User: The target is toxin Y4kP from Hyphomicrobiales.

Target sequence: MSDRRIRWTLRALRRLDEIGAHIEQDNPAAAARVISRIVSAADMLVEQPAIGRVGRIKGTREAVLSDISYIIAYRVGRDIEILTIIHTSRRWPSAL

Starting nanobody, numbered sequentially along the chain: EVQLVESGGGLVQAGGSLRLSCVASGIGGIIYPDAWYRQPPGNERDWVATILEGKPTYADSVKGRFTVSRDNAKNTLYLQMNSLEPEDTATYYCWDLETDIWGQGTLVTVSS

In silico complex, binder last:
């Protein structure tokens, strides 16, 4: 059984750090939970690489994490390449 | 606030070449413009080319004539346009995936 791996790009790691730092300003426990949720979702892509929808950029896919309003943009090849992390809605906090 | 500013547009004869630039600037991080789109007069905005993690892709209508590239040190996205045709006439926009921000646009006019 061959092992497909997750490869985090530097762009994706920087975005993850930025997301954590932004949330931590107001709620450190929430920051930890959101980061953990994103990382766990990315890890699941090894087993289910096609679970995400076809991405906005040709050749990419998007795993939507609606519970926390983030999208993992990724590419499936020999490994799963995590390209970046995107906020799902510009209206999200103000629309509630 | 992140800003994307396109430049390099102008009037060119069919068969000619232009090189467009898109410079990203902002507070709070490095922003990487990812794609070029164009809006012909009276039409909707169409995808032209993308470069993501060093991998370029192109719309069929521009393959072999256009080349997208990036200079990360200058935080600049480029579009080299060769063998221009009148149907390439449009306002060209750069776009950033992560912020969903567009530039102001640069007009390219290709005369016959």
């Amino acid at each position: 059984m061959s092992d497909r791996r997750i490869r985090w790009t530097l762009r994706a790691l920087r975005r993850l750090d930025e997301i954590g730092a932004h949330i931590e300003q107001d709620n450190p426990a929430a920051a930890a939970r959101v980061i953990s949720r994103i990382v766990s979702a990315a890890d699941m892509l090894v087993e289910q690489p096609a679970i995400g929808r076809v991405g906005r950029i040709k050749g990419t896919r998007e795993a939507v994490l609606s519970d926390i309003s983030y999208i993992i943009a990724y590419r499936v090849g020999r490994d799963i390449e995590i390209l970046t992390i995107i906020h799902t809605s510009r209206r999200w906090p103000s629309a509630l | 606030e992140v800003q994307l500013v396109e430049s390099g547009g102008g009037l060119v004869q069919a068969g000619g070449s232009l090189r467009l630039s898109c410079v990203a600037s902002g507070i709070g991080g490095i922003i990487y413009p990812d794609a070029w789109y164009r809006q012909p007069p009276g039409n909707e905005r169409d995808w032209v080319a993308t470069i993501l993690e060093g991998k370029p892709t192109y719309a069929d209508s521009v393959k072999g004539r256009f080349t997208v590239s990036r200079d990360n040190a200058k935080n600049t996205l480029y579009l080299q346009m060769n063998s221009l045709e009148p149907e390439d006439t449009a306002t060209y926009y750069c776009w950033d995936l992560e912020t969903d921000i567009w530039g102001q646009g640069t007009l390219v006019t290709v005369s016959s």

Advisor: All structures and binding effects discussed here are computed predictions, not measurements.

User: What does T50S/E98R do?

Advisor: The binder's Thr50 in CDR2 rests on target Ile57. Its Glu98 in CDR3 forms a salt bridge with target Arg11, hydrogen-bonds to Thr84 and touches Arg15. The design is predicted to bind worse, so the starting sequence remains the baseline. No reliable pose emerges. An arginine among the target's arginines probably turns attraction into repulsion, though losing the threonine's methyl group may also matter.

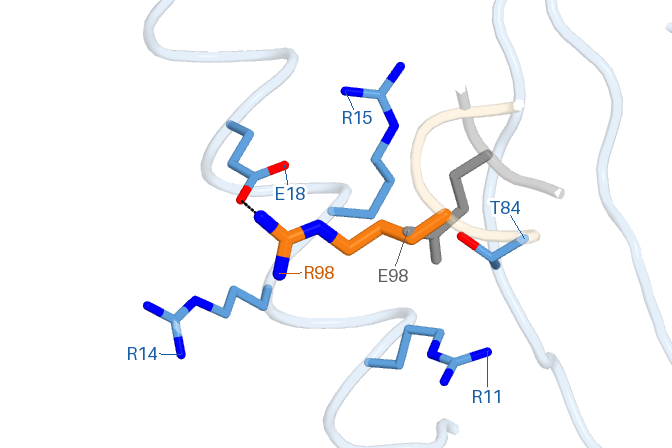
E98R is shown near target Arg11, Arg15 and Thr84, with the old side chain gray, the new one orange and target residues blue. In every panel, a dashed line is a polar contact in that particular model; the text follows the consensus of the predictions, so the two can differ.

User: What about T99I/D100Q?

Advisor: In CDR3, Thr99 grazes target Arg90, while Asp100 forms a salt bridge with that same loop residue. Predicted affinity is lower, and the pair is dropped. The new contacts are uncertain, but neutral glutamine cannot keep the salt bridge, which may account for the loss.

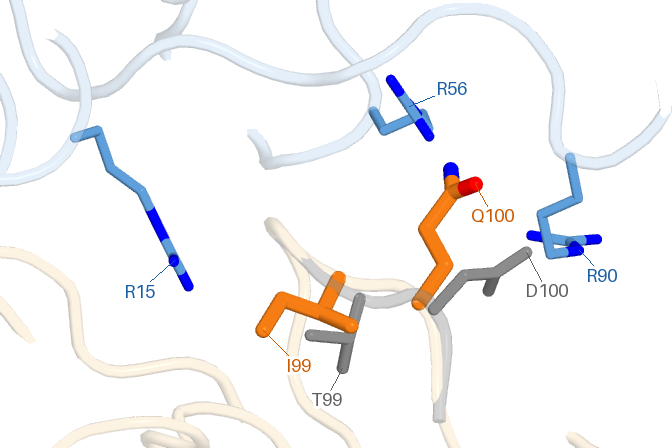
T99I/D100Q is overlaid on the baseline pose near target Arg15, Arg56 and Arg90.

User: How does E53R/L97Y fare?

Advisor: The binder's Glu53 touches target Thr9 and lies near the like-charged Glu81, while its Leu97 nestles against target Arg56, Ile57 and Ile86. This design is expected to be a weaker binder and is set aside. It cannot be placed with confidence. Arginine might suit target Glu81, but it adds positive charge against a largely basic surface, and tyrosine's hydroxyl may fit poorly beside the isoleucines.

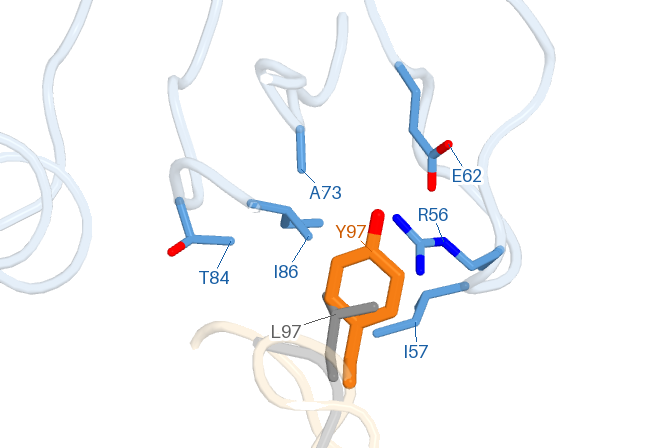
L97Y is overlaid on the baseline pose among target Arg56, Ile57 and Ile86.

User: And L52I/K55R?

Advisor: Both are in CDR2, where Leu52 lies against target Ile57 and Leu83, and the binder's Lys55 is near the like-charged target Arg75. The pair is predicted to stabilize the complex and enters the baseline. Ile52 keeps the hydrophobic contacts, and binder residues 52 and 53 gain backbone hydrogen bonds to target Arg75. The new Arg55 leans on that arginine despite their shared charge, and binder Asp34 now touches target Ile57. A closer fit of the loop seems likely, though neither substitution can be credited alone.

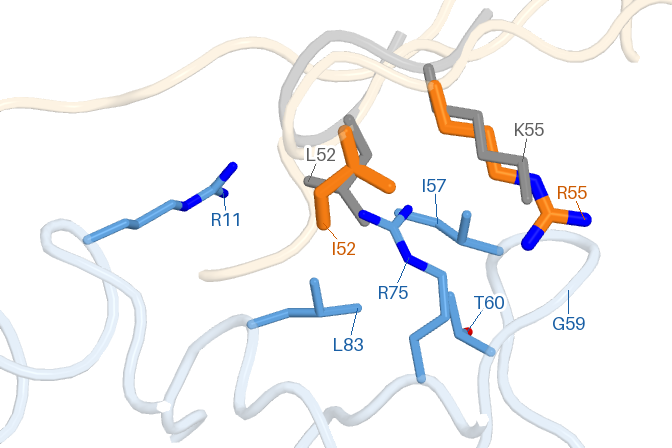
L52I/K55R is shown with target Ile57, Arg75 and Leu83.

User: What happens with Y32E/E98Y?

Advisor: Tyr32 in CDR1 lies against target Arg11 and hydrogen-bonds to Arg14, while binder Glu98 engages target Arg11, Arg15 and Thr84. Predicted affinity is far lower, so the baseline stands. There is no dependable pose to inspect. Removing the Glu98 salt bridge is a plausible cost, and an acid at binder position 32 apparently does not make up for it.

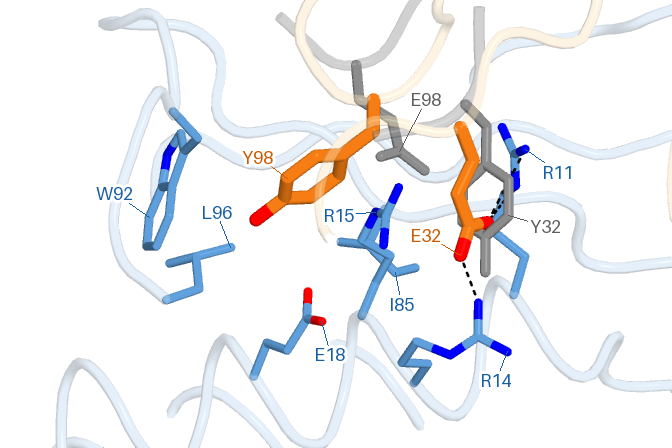
Y32E/E98Y appears beside target Arg11, Arg14 and Arg15.

User: What is the effect of E53K/Y58S?

Advisor: Binder Glu53 contacts target Thr9 and Leu83, sits near Glu81 and has a backbone hydrogen bond to Arg75. Binder Tyr58 only brushes target Lys58. The pair is predicted to be strongly deleterious and is discarded. Its placement is unresolved, but as with E53R, a positive side chain may be unwelcome near the target's arginines.

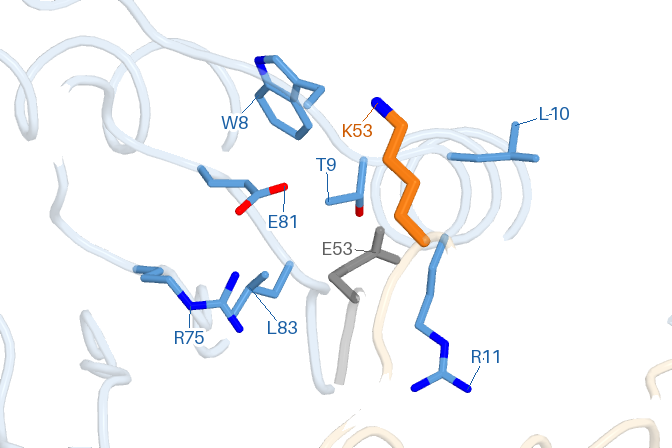
E53K is shown with target Thr9, Arg11, Arg75, Glu81 and Leu83.

User: How about D34E/Y58F?

Advisor: Asp34 in CDR1 forms a salt bridge with target Arg11 and touches Ile57, while binder Tyr58 skims target Lys58. The design is predicted to bind much worse and is not kept. It has no trustworthy pose. Glutamate preserves the charge, so its extra length may spoil the salt bridge's geometry, although the lost tyrosine hydroxyl could contribute.

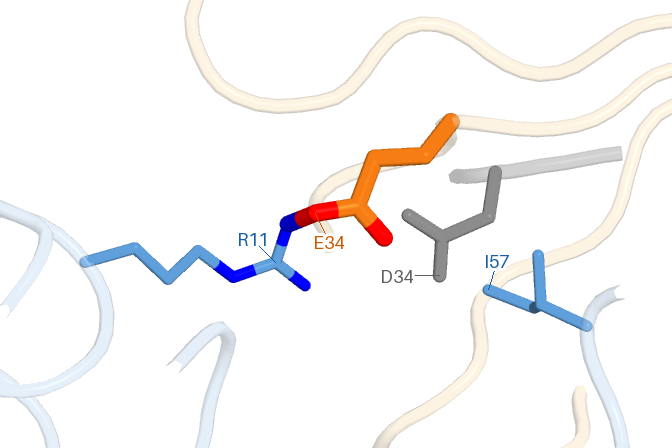
D34E is shown beside target Arg11 and Ile57.

User: What does R55Y/L97K do?

Advisor: Binder Arg55 rests on target Arg75, and binder Leu97 covers target Arg56, Ile57 and Ile86. These substitutions are predicted to destabilize the complex greatly, leaving the baseline unchanged. The new arrangement is uncertain. Lysine would bring a charge onto a hydrophobic patch bordered by arginine, which is probably costly whatever the tyrosine does.

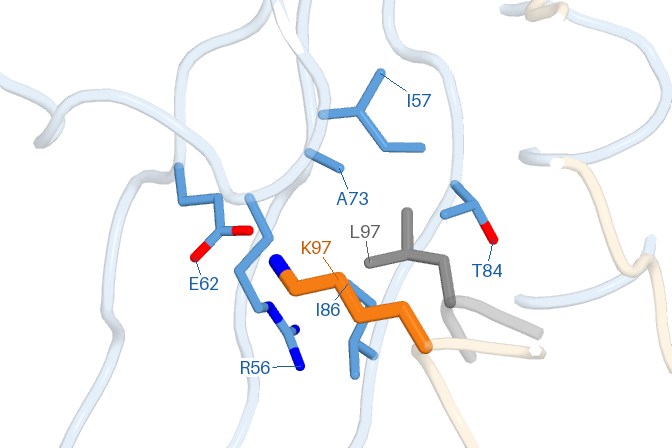
L97K is overlaid on the baseline pose near target Arg56, Ile57, Glu62 and Ile86.

User: And T50W/R55Y?

Advisor: The binder's Thr50 and Arg55 contact target Ile57 and Arg75, respectively. This design is expected to be a far weaker binder and is dropped. No convincing pose is found, but two bulky rings may crowd the place where CDR2 meets the target.

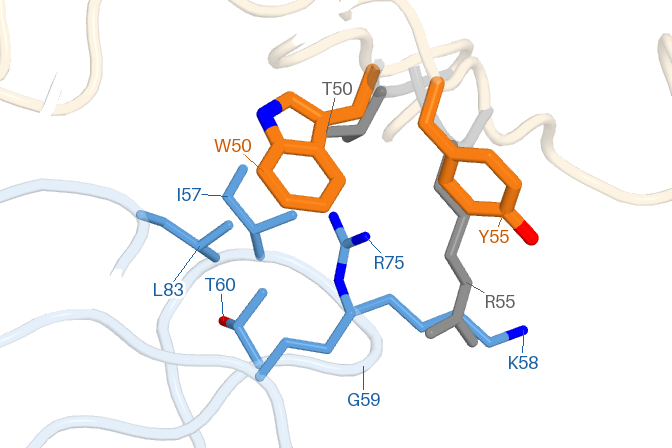
T50W/R55Y appears with target Ile57, Lys58, Arg75 and Leu83.

User: What comes of I30D/P33M?

Advisor: In CDR1, Ile30 makes only glancing contact with target Arg14, and Pro33 has no steady partner. Predicted affinity is higher, and both substitutions join the baseline. Binder Asp30 makes a backbone hydrogen bond to target Arg15, though it also approaches the like-charged Glu18. Binder Met33 makes no lasting contact. Elsewhere, the binder's Tyr32 and Glu53 lose their hydrogen bonds, and its Asp34 leaves target Ile57. An acid may suit this arginine-rich helix well enough to offset those losses, or removing proline may relax the loop.

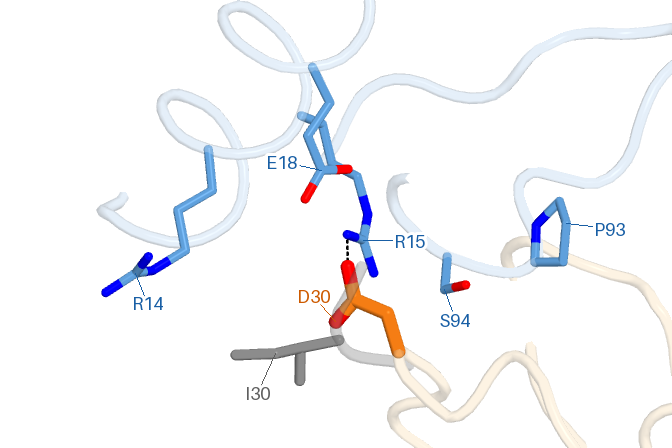
I30D is shown near target Arg14, Arg15 and Glu18.

User: What about P56I?

Advisor: Pro56 in CDR2 has no consistent contact with the target. The substitution is predicted to be beneficial and is carried forward. Ile56 has none either, but binder Asp34 returns to target Ile57. Binder Glu53 regains its backbone hydrogen bond to target Arg75, touches Arg11 and is no longer close to Glu81. The effect appears indirect, perhaps because the loop settles better without proline's constraint on the backbone.

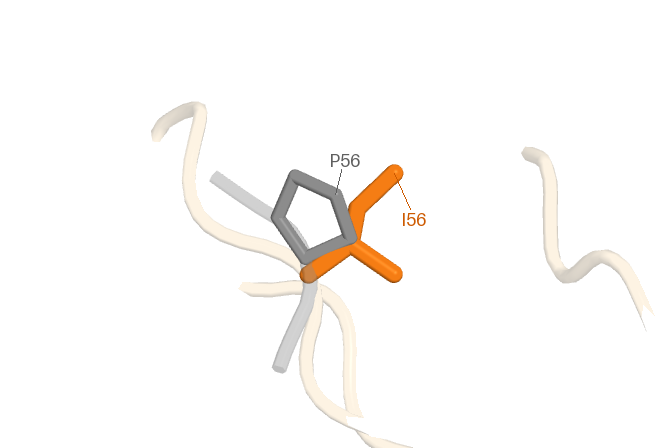
P56I is shown with no target residue close enough to draw.

User: How does I27Y/Y32M compare?

Advisor: In CDR1, Ile27 makes no steady contact, while Tyr32 lies against target Arg11 and Arg15. The design is predicted to bind worse than the baseline, which stays. Binder Tyr27 finds no partner, and Met32 keeps only the contact with target Arg11. A flat aromatic ring probably spans the neighboring arginines better than a flexible chain does.

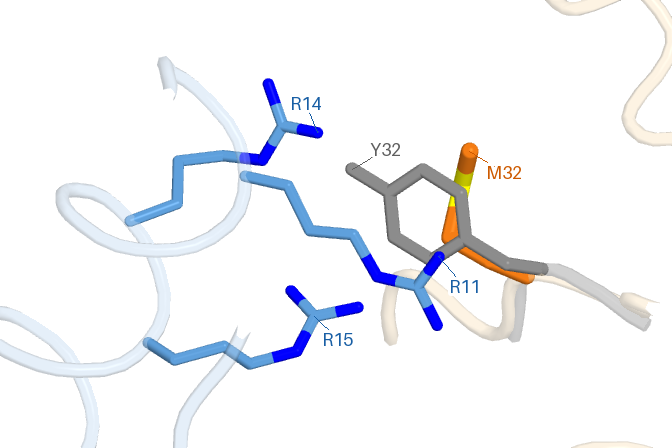
Y32M is shown with target Arg11, Arg14 and Arg15.

User: What happens with Y32Q/W95E?

Advisor: Binder Tyr32 touches target Arg11 and Arg15, and Trp95 in CDR3 sits against target Ile57. Predicted affinity is much lower, so neither substitution is retained. The binder's position is too uncertain to assign contacts. Both rings give way to polar side chains, and glutamate seems a poor partner for isoleucine even on a positively charged target.

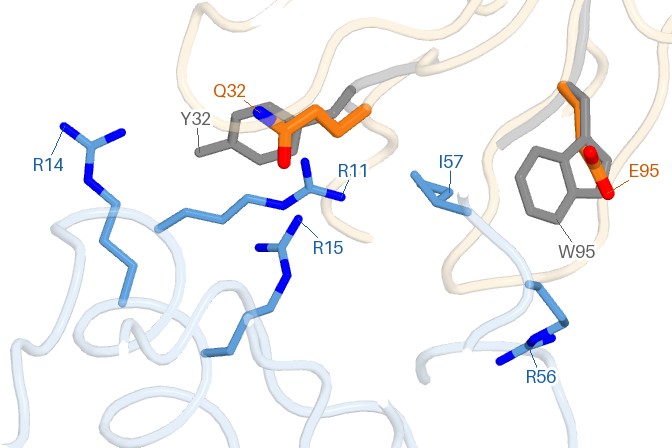
Y32Q/W95E is overlaid on the baseline pose near target Arg11, Arg15, Arg56 and Ile57.

User: And D34E/T99E?

Advisor: Binder Asp34 pairs with target Arg11 and touches Ile57, while binder Thr99 brushes target Arg90, Arg91 and Trp92. The pair is predicted to destabilize the complex severely and is rejected. The pose shifts: Glu34 has no steady contact, and Glu99 only grazes target Arg90. Binder Met33 reaches target Leu83, but the binder's Asp30 and Tyr32 lose their hydrogen bond and packing, respectively, with target Arg15. Since both designs containing D34E fare badly, aspartate's shorter reach probably matters.

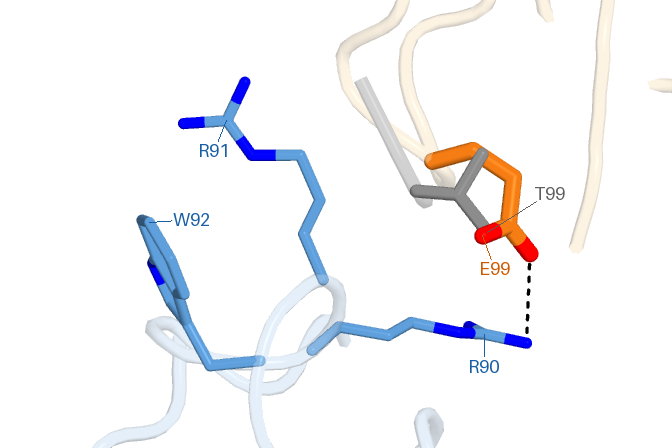
T99E appears beside target Arg90, Arg91 and Trp92.

User: What does I52R/R55F do?

Advisor: Binder Ile52 contacts target Ile57 and Leu83 and has a backbone hydrogen bond to Arg75, which binder Arg55 also touches. The design is expected to be a much weaker binder, and the baseline holds. Arg52 trades those contacts for a hydrogen bond to the backbone of target Leu83 and ends up near Arg11. Binder Phe55 spreads over target Ile57, Thr60, Arg75 and Leu83, while contacts with target Arg15 and Thr9 are lost elsewhere. Repulsion and lost packing at position 52 likely outweigh anything the ring adds.

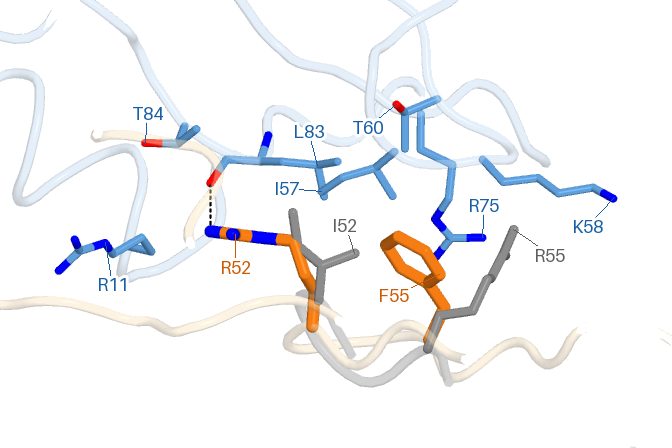
I52R/R55F is shown among target Arg11, Ile57, Thr60, Arg75 and Leu83.

User: How about L97F?

Advisor: Binder Leu97 sits against target Arg56, Ile57 and Ile86. The substitution is predicted to be roughly neutral, so leucine stays. Phenylalanine keeps those partners and adds target Ala73 and Thr84, while binder Asp34 loses touch with target Ile57. The patch seems to accept a larger hydrophobic group without rewarding it.

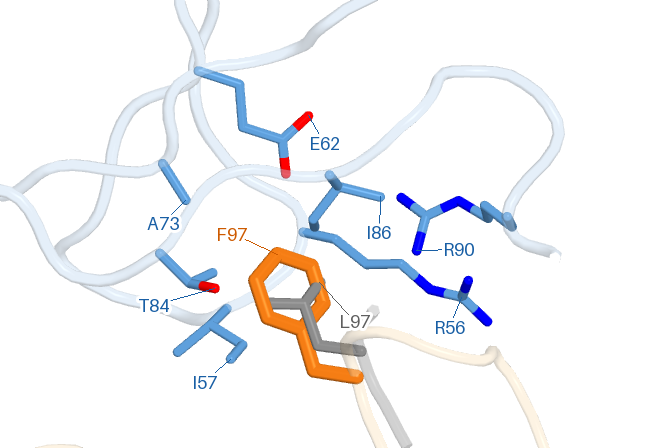
L97F is shown with target Arg56, Ile57, Ala73, Thr84 and Ile86.

User: What is the effect of D30N/L97I?

Advisor: In the baseline, binder Asp30 has a salt bridge and a backbone hydrogen bond with target Arg15, close to Glu18. Binder Leu97 touches target Arg56, Ile57 and Ile86. Predicted affinity is lower, and the design is set aside. Asn30 keeps the hydrogen bond but not the salt bridge, and Ile97 retains the target's isoleucines but misses Arg56. Either the lost charge or the altered branching could be responsible.

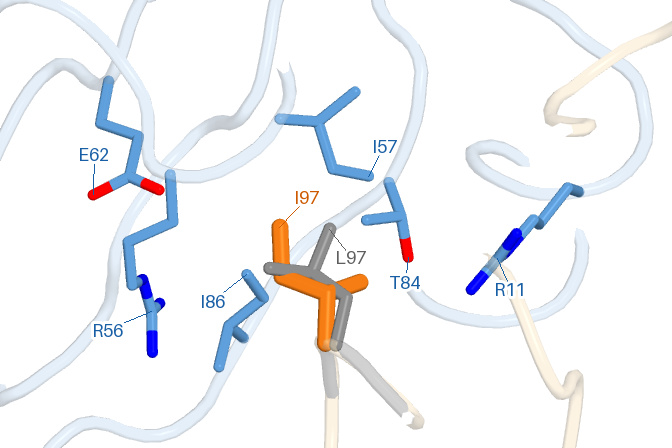
L97I appears near target Arg56, Ile57 and Ile86.

User: What about D30G/Y32P?

Advisor: Binder Asp30 pairs with target Arg15, and binder Tyr32 rests on target Arg11 and Arg15. The pair is predicted to be deleterious and is not adopted. Gly30 has no stable contact, Pro32 touches only target Arg11, and binder Glu98 loses a salt bridge to target Arg15. A looser hold on that arginine is the likely cause.

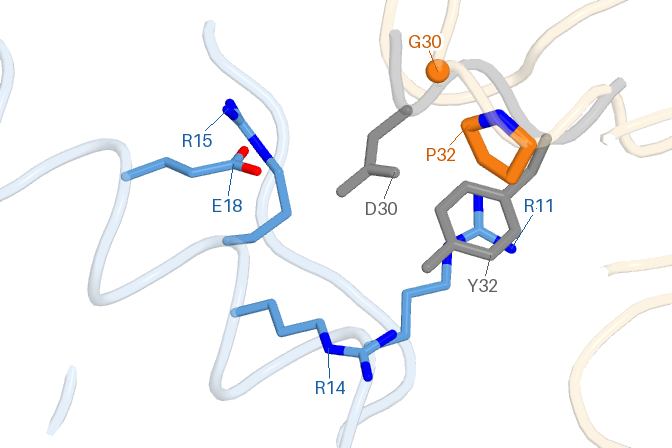
D30G/Y32P is shown with target Arg11, Arg14, Arg15 and Glu18.

User: Which design is best overall?

Advisor: It carries I30D/P33M/L52I/K55R/P56I and has this sequence: EVQLVESGGGLVQAGGSLRLSCVASGIGGDIYMDAWYRQPPGNERDWVATIIEGRITYADSVKGRFTVSRDNAKNTLYLQMNSLEPEDTATYYCWDLETDIWGQGTLVTVSS

It is predicted to bind far better than the starting nanobody, with moderate confidence in the modelled interface.

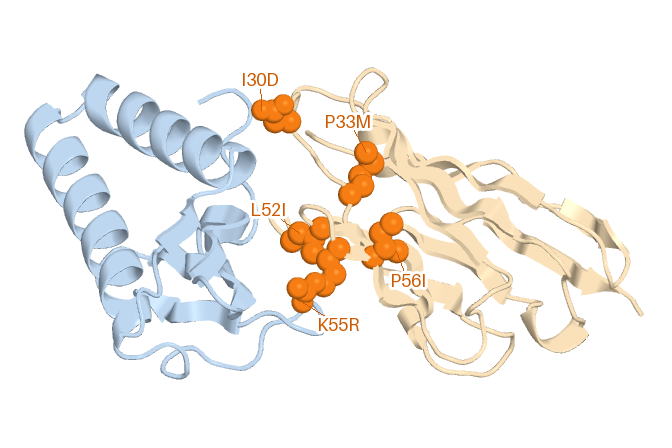
The whole complex shows the target in pale blue and the binder in pale orange, with the I30D/P33M/L52I/K55R/P56I side chains as orange spheres.

User: What does this target want from a binder?

Advisor: The predictions favor well-placed acids facing the target's helical Arg11 and Arg15. On the binder, that means aspartate at 30 and 34 and glutamate at 98, with the ring of Tyr32 lying against both arginines.

They also favor hydrophobic cover for target Ile57, Leu83 and Ile86, supplied by the binder's Ile52, Trp95 and leucine or phenylalanine at 97, alongside the compact Thr50. CDR2 does best with Glu53, Arg55 and Ile56, in an arrangement that allows backbone hydrogen bonds to target Arg75.

Most substitutions come in pairs, so individual roles remain inferences. With that caution, the predictions argue against positive charge at binder positions 52, 53, 97 and 98, a longer acid at 34, bulky rings at 50 and 55, and giving up the aromatic side chains at 32 and 95.